# An antibody Fv against a cyanobacterial Knr4/Smi1-like protein

The target, a Knr4/Smi1-like domain-containing protein from Cyanophyceae: MFTKKLLPCTQEQVCCLEQRFGLTFPVAYQEFLLWGGICAGGLFEGSNCFYKSLPELRQGAEELLNRDEFPELLPEDAFVFLIHQGYIFWFFRTSEGDDPPVYGYEEGAAPIPYTSVPFKKLSSSFSKFLAELLEEEVGVRKRLQE

The starting antibody Fv: VH: EVQLQQSGPELVQPGASVKISCKTSGYTYLSPYRHWVKQSHGKSLEWIGGISRYDGDTSYKQSFKDKATLTVDKSSSTAYMELNSLTSEDSAVYYCATGRLRYWGQGTLVTVSA VL: DILLTQSPAILSVSPGERVSFSCRASQSVKNKLHWFQQRINGSPRLLIEYASTLASGIPSRFSGSGSGTDFTLTINSVESEDIADYYCQQSYRYPLTFGSGTKLEIK

In silico complex, binder last:
């Protein structure tokens, strides 16, 4: 088993983020931050989704949408919690409850006239989404041990 | 690291259907789409369409809308493409790809002959 | 659909020579133009993304330039392992499209 650090945010750090953003995080997301908001044991390694990155992610997502000429604006209540390698971002909407759906965008999807290209719902629940990704990450680690 | 393993070659008669599989492994959960690309012998590459692994939503190039059907099985991490009503024009190598065409499968040869 | 026109169809050069591949788009694709190598019996391999960024693991003898409608892939000093077909590909709008390819031959 690889030894990967798991470093939570403190409650003070979570409160600092909420104050900085002028919002209250969904409970499921607060729980993620208090579990591994600085380092998550290898989960999301290589992505920008941890404490120090969070303030910049919405602007990064908006820049990506602008460069792609995507016709819809990011919803005003969207909180971008992950950007991967500058071409994928994930968000939830703060108005959608304490365990909100997760949405995503992948670069290069300029709209084709035949279909609407809205932000894709990746999961109906942040906690379910995270649990599924953790299960996949555990499986990868087991194969690397063998 | 990221691997896409496709099903083996198919020799089929005109009018038949064929279903090609593409199993993914590695950190592919970050890339929501699985793309399919056709390459006829001696010709360039042609994008067929793509499908989201998360919700099964599809997008097709117009010329393939009535030819190809894309599906996914999230539990097995496998994407599928079914080609119907095969003709000799459908003889080609078919690739799956992800990471917006950064990672490719090995290709599946489909040969349509009488 | 965005048409990508590659020229010439065949390049024949000696080892060590500099070679350039041309790709022209029917409309601006900004920097969303990528280059692929395909060796005989192989899958496409990403060389250059976003016009000029070297993909992971690609030798520095490969470089890309251009924006908008005119793009160039360059191999500074051709090696025998570079014998392949080369394709440009745009990701600016769906459907994704590829150029017709340029075959590189070594004399």
């Amino acid at each position: 088993m690889f030894t990967k650090k798991l470093l939570p945010c403190t409650q003070e750090q979570v409160c600092c983020l909420e104050q900085r953003f002028g919002l209250t995080f969904p409970v499921a997301y607060q729980e993620f931050l208090l579990w591994g908001g600085i380092c998550a044991g290898g989960l999301f390694e290589g992505s920008n989704c941890f404490y120090k990155s969070l303030p910049e992610l919405r602007q990064g997502a908006e820049e990506l949408l602008n460069r792609d000429e995507f016709p819809e604006l990011l919803p005003e209540d969207a909180f971008v919690f992950l950007i991967h390698q500058g071409y994928i971002f994930w968000f939830f909407r703060t108005s959608e409850g304490d365990d909100p759906p997760v949405y995503g965008y992948e670069e290069g999807a300029a709209p084709i006239p035949y279909t609407s290209v809205p932000f894709k719902k990746l999961s109906s629940s942040f906690s379910k989404f995270l649990a599924e990704l953790l299960e996949e990450e555990v499986g990868v680690r087991k194969r690397l041990q063998e | 690291e990221v691997q896409l393993q496709q099903s083996g070659p198919e020799l089929v008669q005109p009018g038949a259907s064929v279903k090609i599989s593409c199993k993914t492994s590695g950190y592919t959960y970050l890339s929501p789409y699985r793309h399919w690309v056709k390459q006829s012998h001696g010709k360039s590459l042609e994008w067929i369409g793509g499908i989201s692994r998360y919700d099964g939503d599809t997008s097709y190039k117009q010329s393939f809308k009535d030819k190809a059907t894309l599906t996914v099985d999230k539990s097995s991490s496998t994407a599928y493409m079914e080609l119907n009503s095969l003709t000799s024009e459908d003889s080609a190598v078919y690739y799956c790809a992800t990471g917006r065409l950064r990672y490719w499968g090995q290709g599946t040869l489909v040969t349509v002959s009488a | 659909d965005i048409l990508l026109t590659q020229s010439p169809a065949i390049l024949s050069v000696s080892p060590g020579e500099r070679v350039s591949f041309s790709c022209r788009a029917s409309q601006s694709v900004k920097n969303k133009l990528h280059w692929f190598q395909q060796r005989i019996n192989g899958s496409p391999r990403l060389l250059i993304e976003y016009a000029s960024t070297l993909a992971s693991g690609i030798p520095s003898r490969f470089s890309g330039s251009g924006s908008g409608t005119d793009f160039t892939l360059t191999i500074n000093s051709v090696e025998s392992e570079d014998i392949a077909d080369y394709y440009c590909q745009q990701s600016y709008r769906y459907p994704l499209t590829f150029g017709s390819g340029t075959k590189l031959e070594i004399k």

The site spans strands, loops and helices of the target. In the starting complex, the heavy chain meets target strand residues such as Tyr87, Trp90, Glu106 and Lys120, along with Leu133 and Glu136 on a helix. The light chain reaches target loop residues Glu69, Glu107 and Ile112.

All structures and outcomes here are computed predictions, and none has been measured. Each round makes a change to the working design, the best so far, and is judged against it. Numbering is sequential along each chain and follows no antibody convention.

## The light-chain loops and CDR-H3

Round 1 makes light-chain N31K in CDR-L1, where Asn31 has no stable contact with the target. As far as predicted binding goes, the change is neutral and is not kept. Lysine finds no partner either, so its charge probably goes unused, although a hydrogen bond appears elsewhere, between heavy-chain Ser31 and target Glu106.

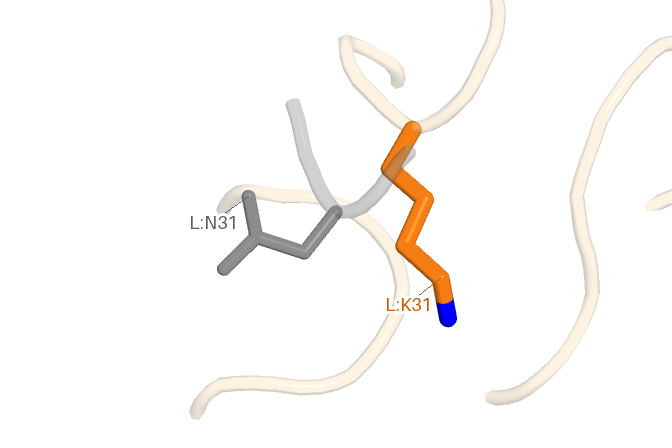
Light-chain N31K, with the old side chain gray and the new one orange; target residues, blue in these close-ups, are too distant to be drawn here. Only one of the repeated predictions is pictured each time, with dashes for its possible hydrogen bonds; only those that persist from model to model count as bonds in the text.

Round 2 tries light-chain L96I in CDR-L3, replacing a leucine that has no persistent target contact. The variant is probably indistinguishable from the working design in modelled binding, and is set aside. Isoleucine also stays clear of the target, so moving the side chain's branch point seems to matter little. Elsewhere, heavy-chain Pro32 picks up target Ile88.

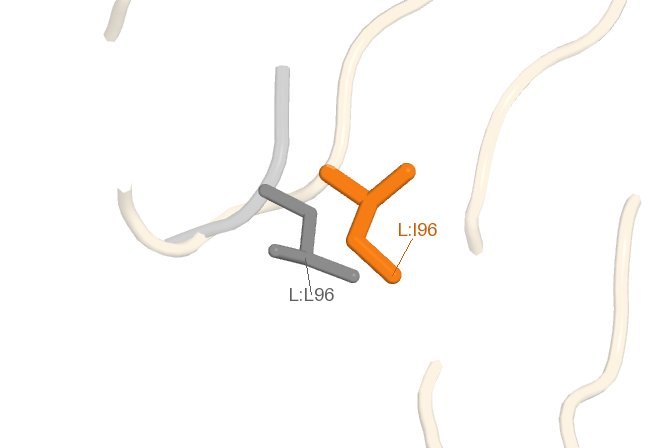
Light-chain L96I, with no target residue near enough to draw.

Round 3 brings light-chain Y50N to CDR-L2, where the tyrosine lies against target Glu107 and hydrogen-bonds to it. Following the change, predicted binding is essentially unaltered, and tyrosine stays. Asparagine gives up the packing but preserves the hydrogen bond, suggesting that a polar group can stand in for the ring.

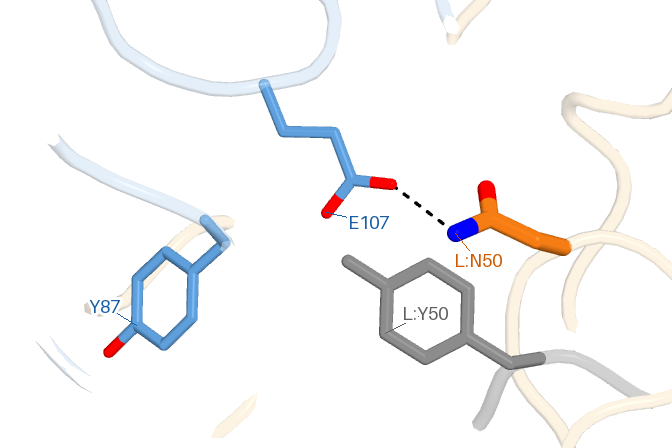
Light-chain Y50N beside target Tyr87 and Glu107.

Round 4 tests light-chain Y92D in CDR-L3, whose tyrosine only grazes target Ala110. In this model, the change appears to leave the binder no better or worse at binding, and it is not adopted. Aspartate makes no lasting contact, and the heavy-chain Ser31 bond to target Glu106 reappears. The ring was evidently contributing little.

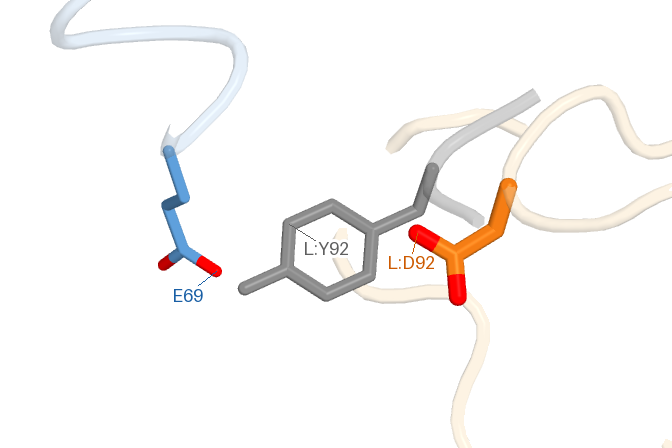
Light-chain Y92D near target Glu69.

Round 5 introduces heavy-chain R102D in CDR-H3, where the arginine rests against target Tyr87. The change weakens predicted binding and is rejected. The complex no longer settles into a reliable pose, so no new contacts can be described. Arginine can lay its flat, positive end against an aromatic ring, which aspartate cannot, and a negative charge may also be unwelcome near target Glu107.

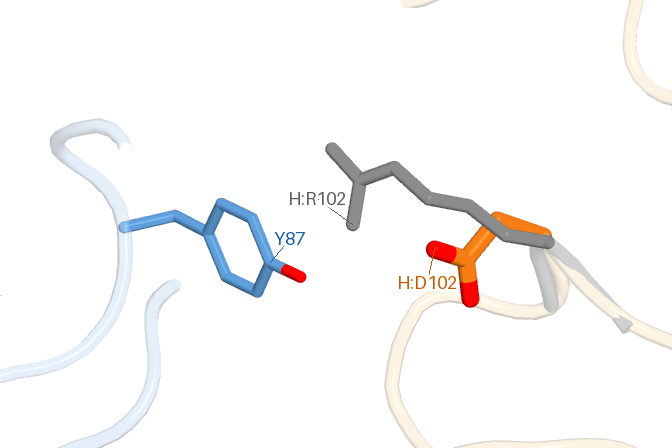
Heavy-chain R102D with target Tyr87.

Round 6 makes light-chain K30R in CDR-L1, where the lysine forms a salt bridge with target Glu69. With arginine introduced, the computed verdict is no change, and lysine remains. Arginine keeps the bridge and adds some packing against the glutamate. Either positive side chain appears to serve.

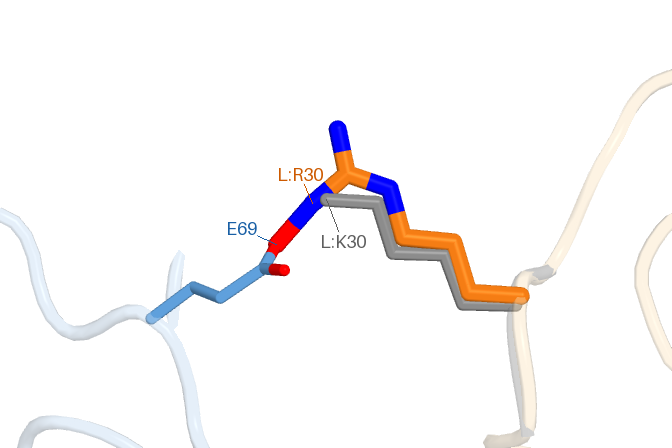
Light-chain K30R with target Glu69, the old binder laid onto the new pose.

## The heavy chain around target Glu106 and Glu107

Round 7 tries heavy-chain P32I in CDR-H1, where the proline sits against target Glu106. For predicted binding, the change is strongly beneficial, and it enters the working design. Isoleucine covers target Gly104, Tyr105, Glu106 and Leu122, and its backbone hydrogen-bonds to Glu106. Heavy-chain Tyr33 gains a backbone bond to the same residue, while heavy-chain Asp55 comes against target Lys120.

Proline has no backbone NH to donate and restricts the shape of a loop. Replacing it probably lets CDR-H1 fit the target strand while a hydrophobic side chain covers the neighboring surface.

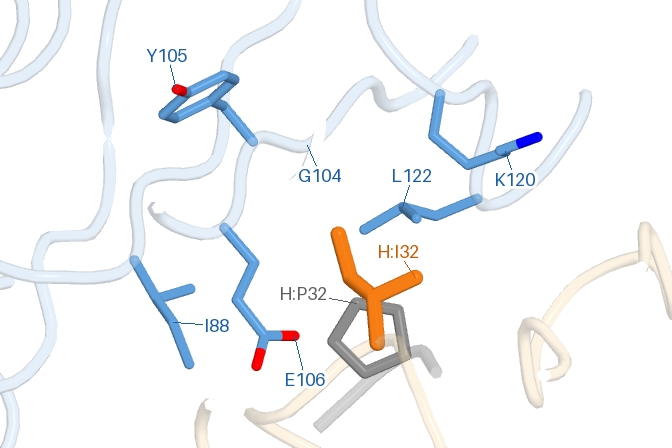
Heavy-chain P32I among target Ile88, Gly104, Tyr105, Glu106, Lys120 and Leu122.

Round 8 tests heavy-chain R100N in CDR-H3. The arginine packs and forms a salt bridge with target Glu107, and its backbone bonds to target Glu106. Predicted binding is probably no different from that of the working design, which keeps arginine. Asparagine retains the packing and the backbone bond, so the lost salt bridge seems dispensable. Elsewhere, light-chain Tyr50 gains a hydrogen bond to target Asp68, while heavy-chain Tyr27 and Tyr29 lose theirs to target Glu45 and Phe44.

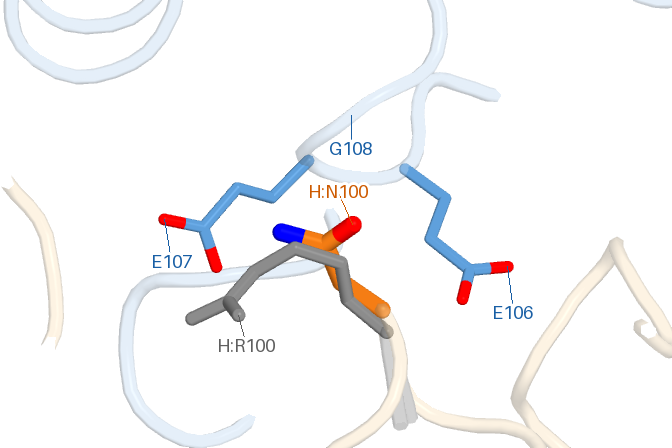
Heavy-chain R100N beside target Glu106, Glu107 and Gly108.

Round 9 makes heavy-chain I32M, replacing the isoleucine that covers target Gly104 through Glu106 and Leu122. After the change, modelled binding is much as before, and isoleucine stays. Methionine still touches target Tyr105 and Glu106 but trades Gly104 and Leu122 for Lys120. It keeps the backbone bond to Glu106, suggesting that this bond and a hydrophobic side chain matter more than exact shape.

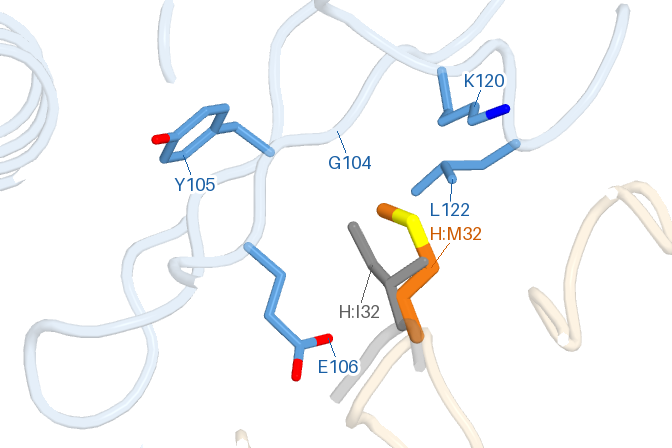
Heavy-chain I32M with target Gly104, Tyr105, Glu106, Lys120 and Leu122.

## CDR-L3 and CDR-H2

Round 10 introduces light-chain Y92R, at a tyrosine that now just brushes target Glu69. In this model, the change appears to make the binder better at binding, and it is carried forward. Arginine forms a salt bridge with Glu69, and its backbone hydrogen-bonds to that of target Ala110. Heavy-chain Tyr33 and Ser59 gain packing with target Tyr114 and Pro113, respectively, though heavy-chain Tyr54 leaves target Phe129. Since aspartate here brought no gain in an earlier design, the likely advantage is a long, positive side chain that reaches the glutamate.

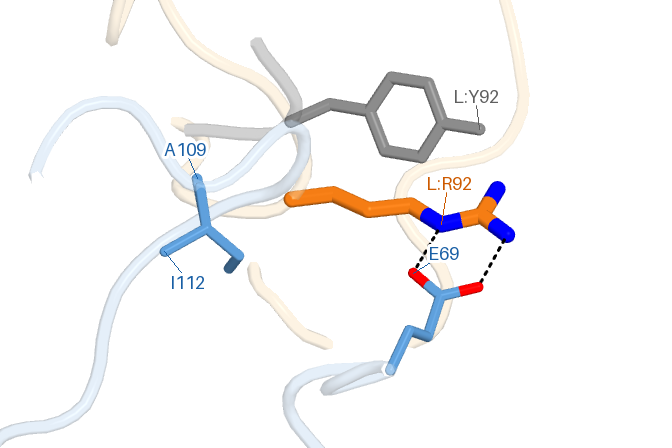
Light-chain Y92R with target Glu69, Ala109 and Ile112.

Round 11 tries heavy-chain S59R in CDR-H2, where the serine nestles against target Pro113 and Tyr114. The change has no appreciable effect on predicted binding and is dropped. Arginine exchanges that packing for a hydrogen bond to the backbone of target Pro111. Heavy-chain Tyr33 loses target Tyr114, while heavy-chain Arg100 gains a backbone bond to target Glu106. The gains and losses plausibly cancel.

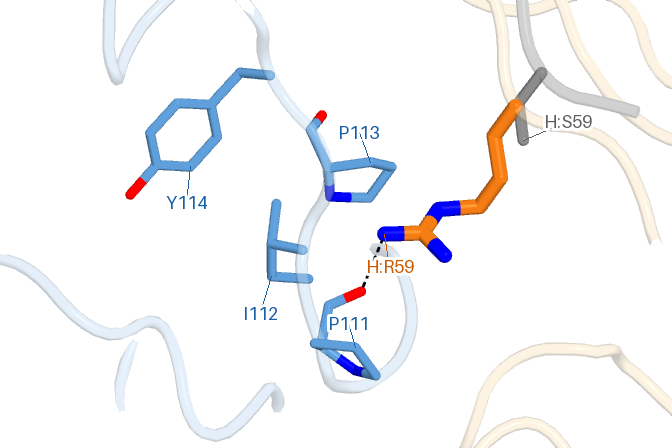
Heavy-chain S59R along target Pro111, Ile112, Pro113 and Tyr114.

Round 12 makes light-chain Y94G in CDR-L3. The tyrosine lies against target Gly108, Ala109 and Pro113, and hydrogen-bonds to the backbone at Ala109 and Ala110. With glycine introduced, the computed verdict is improvement, and the change joins the working design. In place of all those contacts, glycine makes a backbone-to-backbone hydrogen bond with target Pro111.

The effects reach across the interface. Heavy-chain Tyr27 meets target Val140 and heavy-chain Thr28 bonds to target Glu136, while heavy-chain Leu30 leaves target Leu82 and Trp90. Removing the ring may let the two backbones approach and the whole Fv settle differently, so a side chain with many contacts can still be an obstacle.

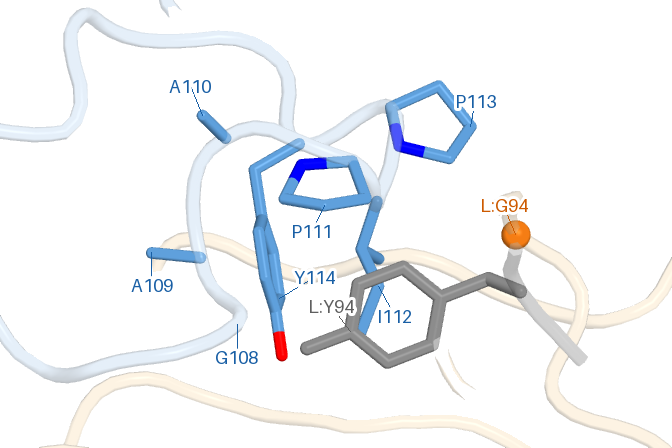
Light-chain Y94G beside the target stretch from Gly108 to Tyr114.

Round 13 tests heavy-chain D55T in CDR-H2, where the aspartate packs against target Lys120 and forms a salt bridge with it. For predicted binding, the change is severely detrimental, and aspartate is retained. Threonine makes only a glancing contact with target Lys121. Heavy-chain Tyr27 and Thr28 lose their hold on target Val140 and Glu136, and new contacts, including a salt bridge from heavy-chain Arg53 to Glu136, do not compensate. The charge pair with Lys120 probably helps position the heavy chain as a whole.

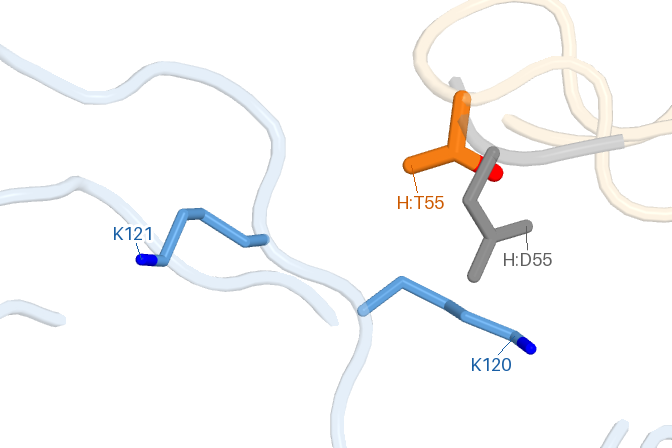
Heavy-chain D55T with target Lys120 and Lys121.

Round 14 introduces light-chain G94D, replacing the glycine whose backbone bonds to target Pro111. The variant is predicted to bind more loosely than the working design, so glycine stays. Aspartate leans on target Pro113, and the Pro111 bond disappears. Among other shifts, heavy-chain Tyr27 leaves target Val140 and heavy-chain Thr28 loses its backbone bond to target Glu136. Both aspartate and tyrosine meet Pro113 and miss Pro111, suggesting that their side chains hold the backbones apart.

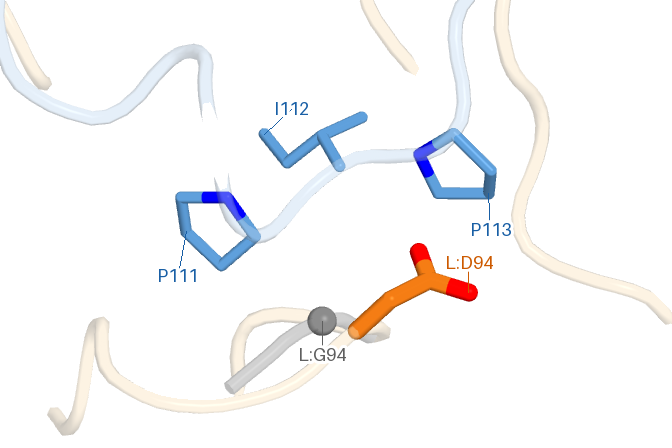
Light-chain G94D with target Pro111, Ile112 and Pro113.

## Hydrophobic side chains at the target's loop and helix

Round 15 makes light-chain L96V, at a leucine that now rests on target Ile112. Following the change, predicted binding is about the same, and leucine is kept. The shorter valine scarcely reaches Ile112, while heavy-chain Asp57 gains a hydrogen bond to target Ser116. Close packing at this position appears to be optional.

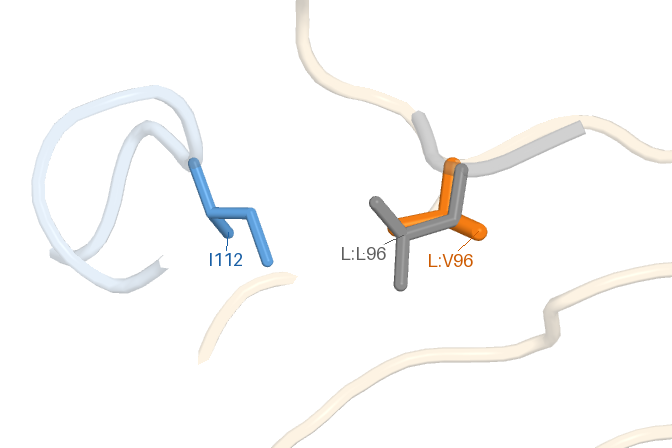
Light-chain L96V with target Ile112.

Round 16 tries heavy-chain I51M in CDR-H2, where the isoleucine lightly touches target Tyr114. In this model, binding appears neither better nor worse, and the change is not adopted. Methionine is just as marginal, probably because the position lies at the edge of the contact. Heavy-chain Leu30 regains target Trp90, and heavy-chain Thr28 loses its backbone bond to target Glu136.

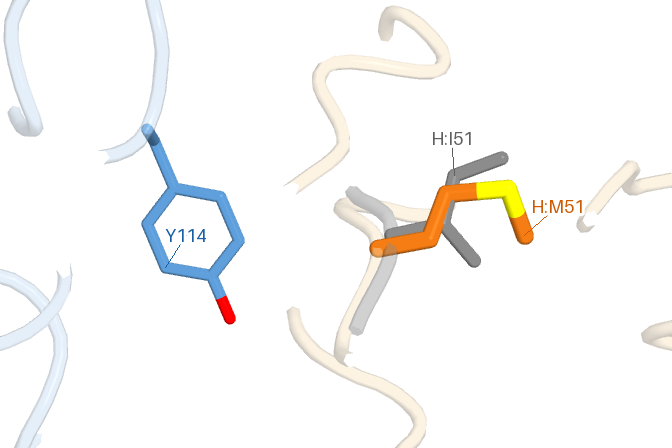
Heavy-chain I51M near target Tyr114.

Round 17 tests heavy-chain Y29F in CDR-H1, where the tyrosine lies against target Trp90, Leu133 and Glu136. The change has no clear effect on predicted binding, and tyrosine remains. Phenylalanine keeps Trp90 and Leu133 but loses Glu136. The ring seems to do the useful work on this hydrophobic patch, with little help from the hydroxyl.

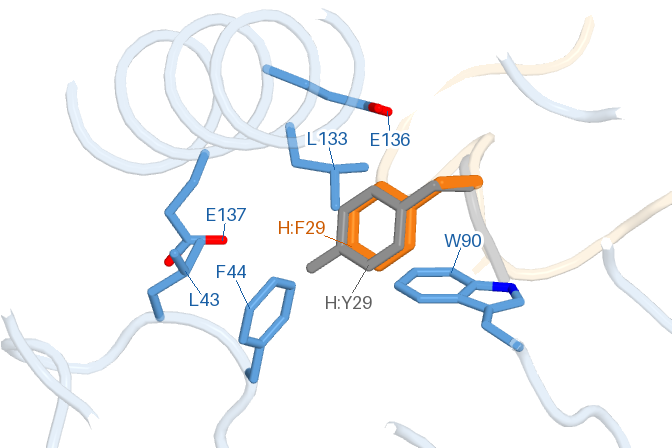
Heavy-chain Y29F among target Leu43, Phe44, Trp90, Leu133, Glu136 and Glu137.

## The assembled interface

The best design overall carries heavy-chain P32I and light-chain Y92R+Y94G. It is predicted to bind far better than the starting Fv, and its interface is modelled with confidence.

Its sequence: VH: EVQLQQSGPELVQPGASVKISCKTSGYTYLSIYRHWVKQSHGKSLEWIGGISRYDGDTSYKQSFKDKATLTVDKSSSTAYMELNSLTSEDSAVYYCATGRLRYWGQGTLVTVSA VL: DILLTQSPAILSVSPGERVSFSCRASQSVKNKLHWFQQRINGSPRLLIEYASTLASGIPSRFSGSGSGTDFTLTINSVESEDIADYYCQQSRRGPLTFGSGTKLEIK

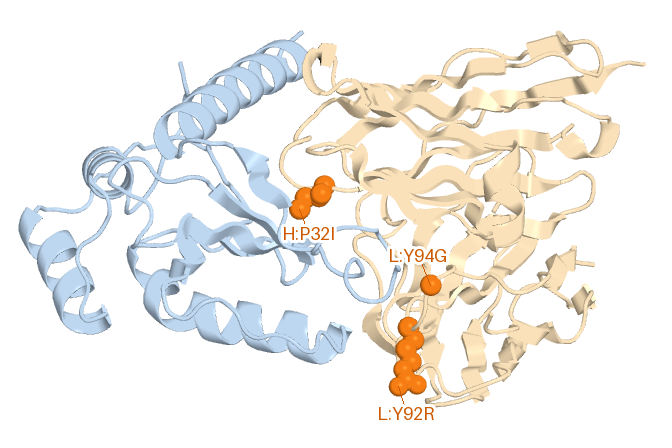
The whole final complex, with the target pale blue, the binder pale orange and the side chains that differ from the start shown as orange spheres.

In the heavy chain, the predictions favor a hydrophobic residue at position 32, isoleucine or methionine, whose backbone can bond to target Glu106. They also favor aspartate at 55 opposite target Lys120, which heavy-chain Asp57 also bridges, and arginine at 102 against target Tyr87 and Glu107. Either tyrosine or phenylalanine at 29 suits target Trp90 and Leu133.

In the light chain, they favor positive charge around target Glu69, with Arg92 joining Lys30, Lys32 and Arg93. Position 94 does best as glycine, bonded backbone to backbone with target Pro111. Light-chain positions 31, 50 and 96 and heavy-chain positions 51, 59 and 100 tolerate the alternatives tried, with no predicted gain.

The choices to avoid, on these predictions, are proline at heavy-chain 32, loss of the acid at heavy-chain 55, an acid at heavy-chain 102, and side chains such as tyrosine or aspartate at light-chain 94.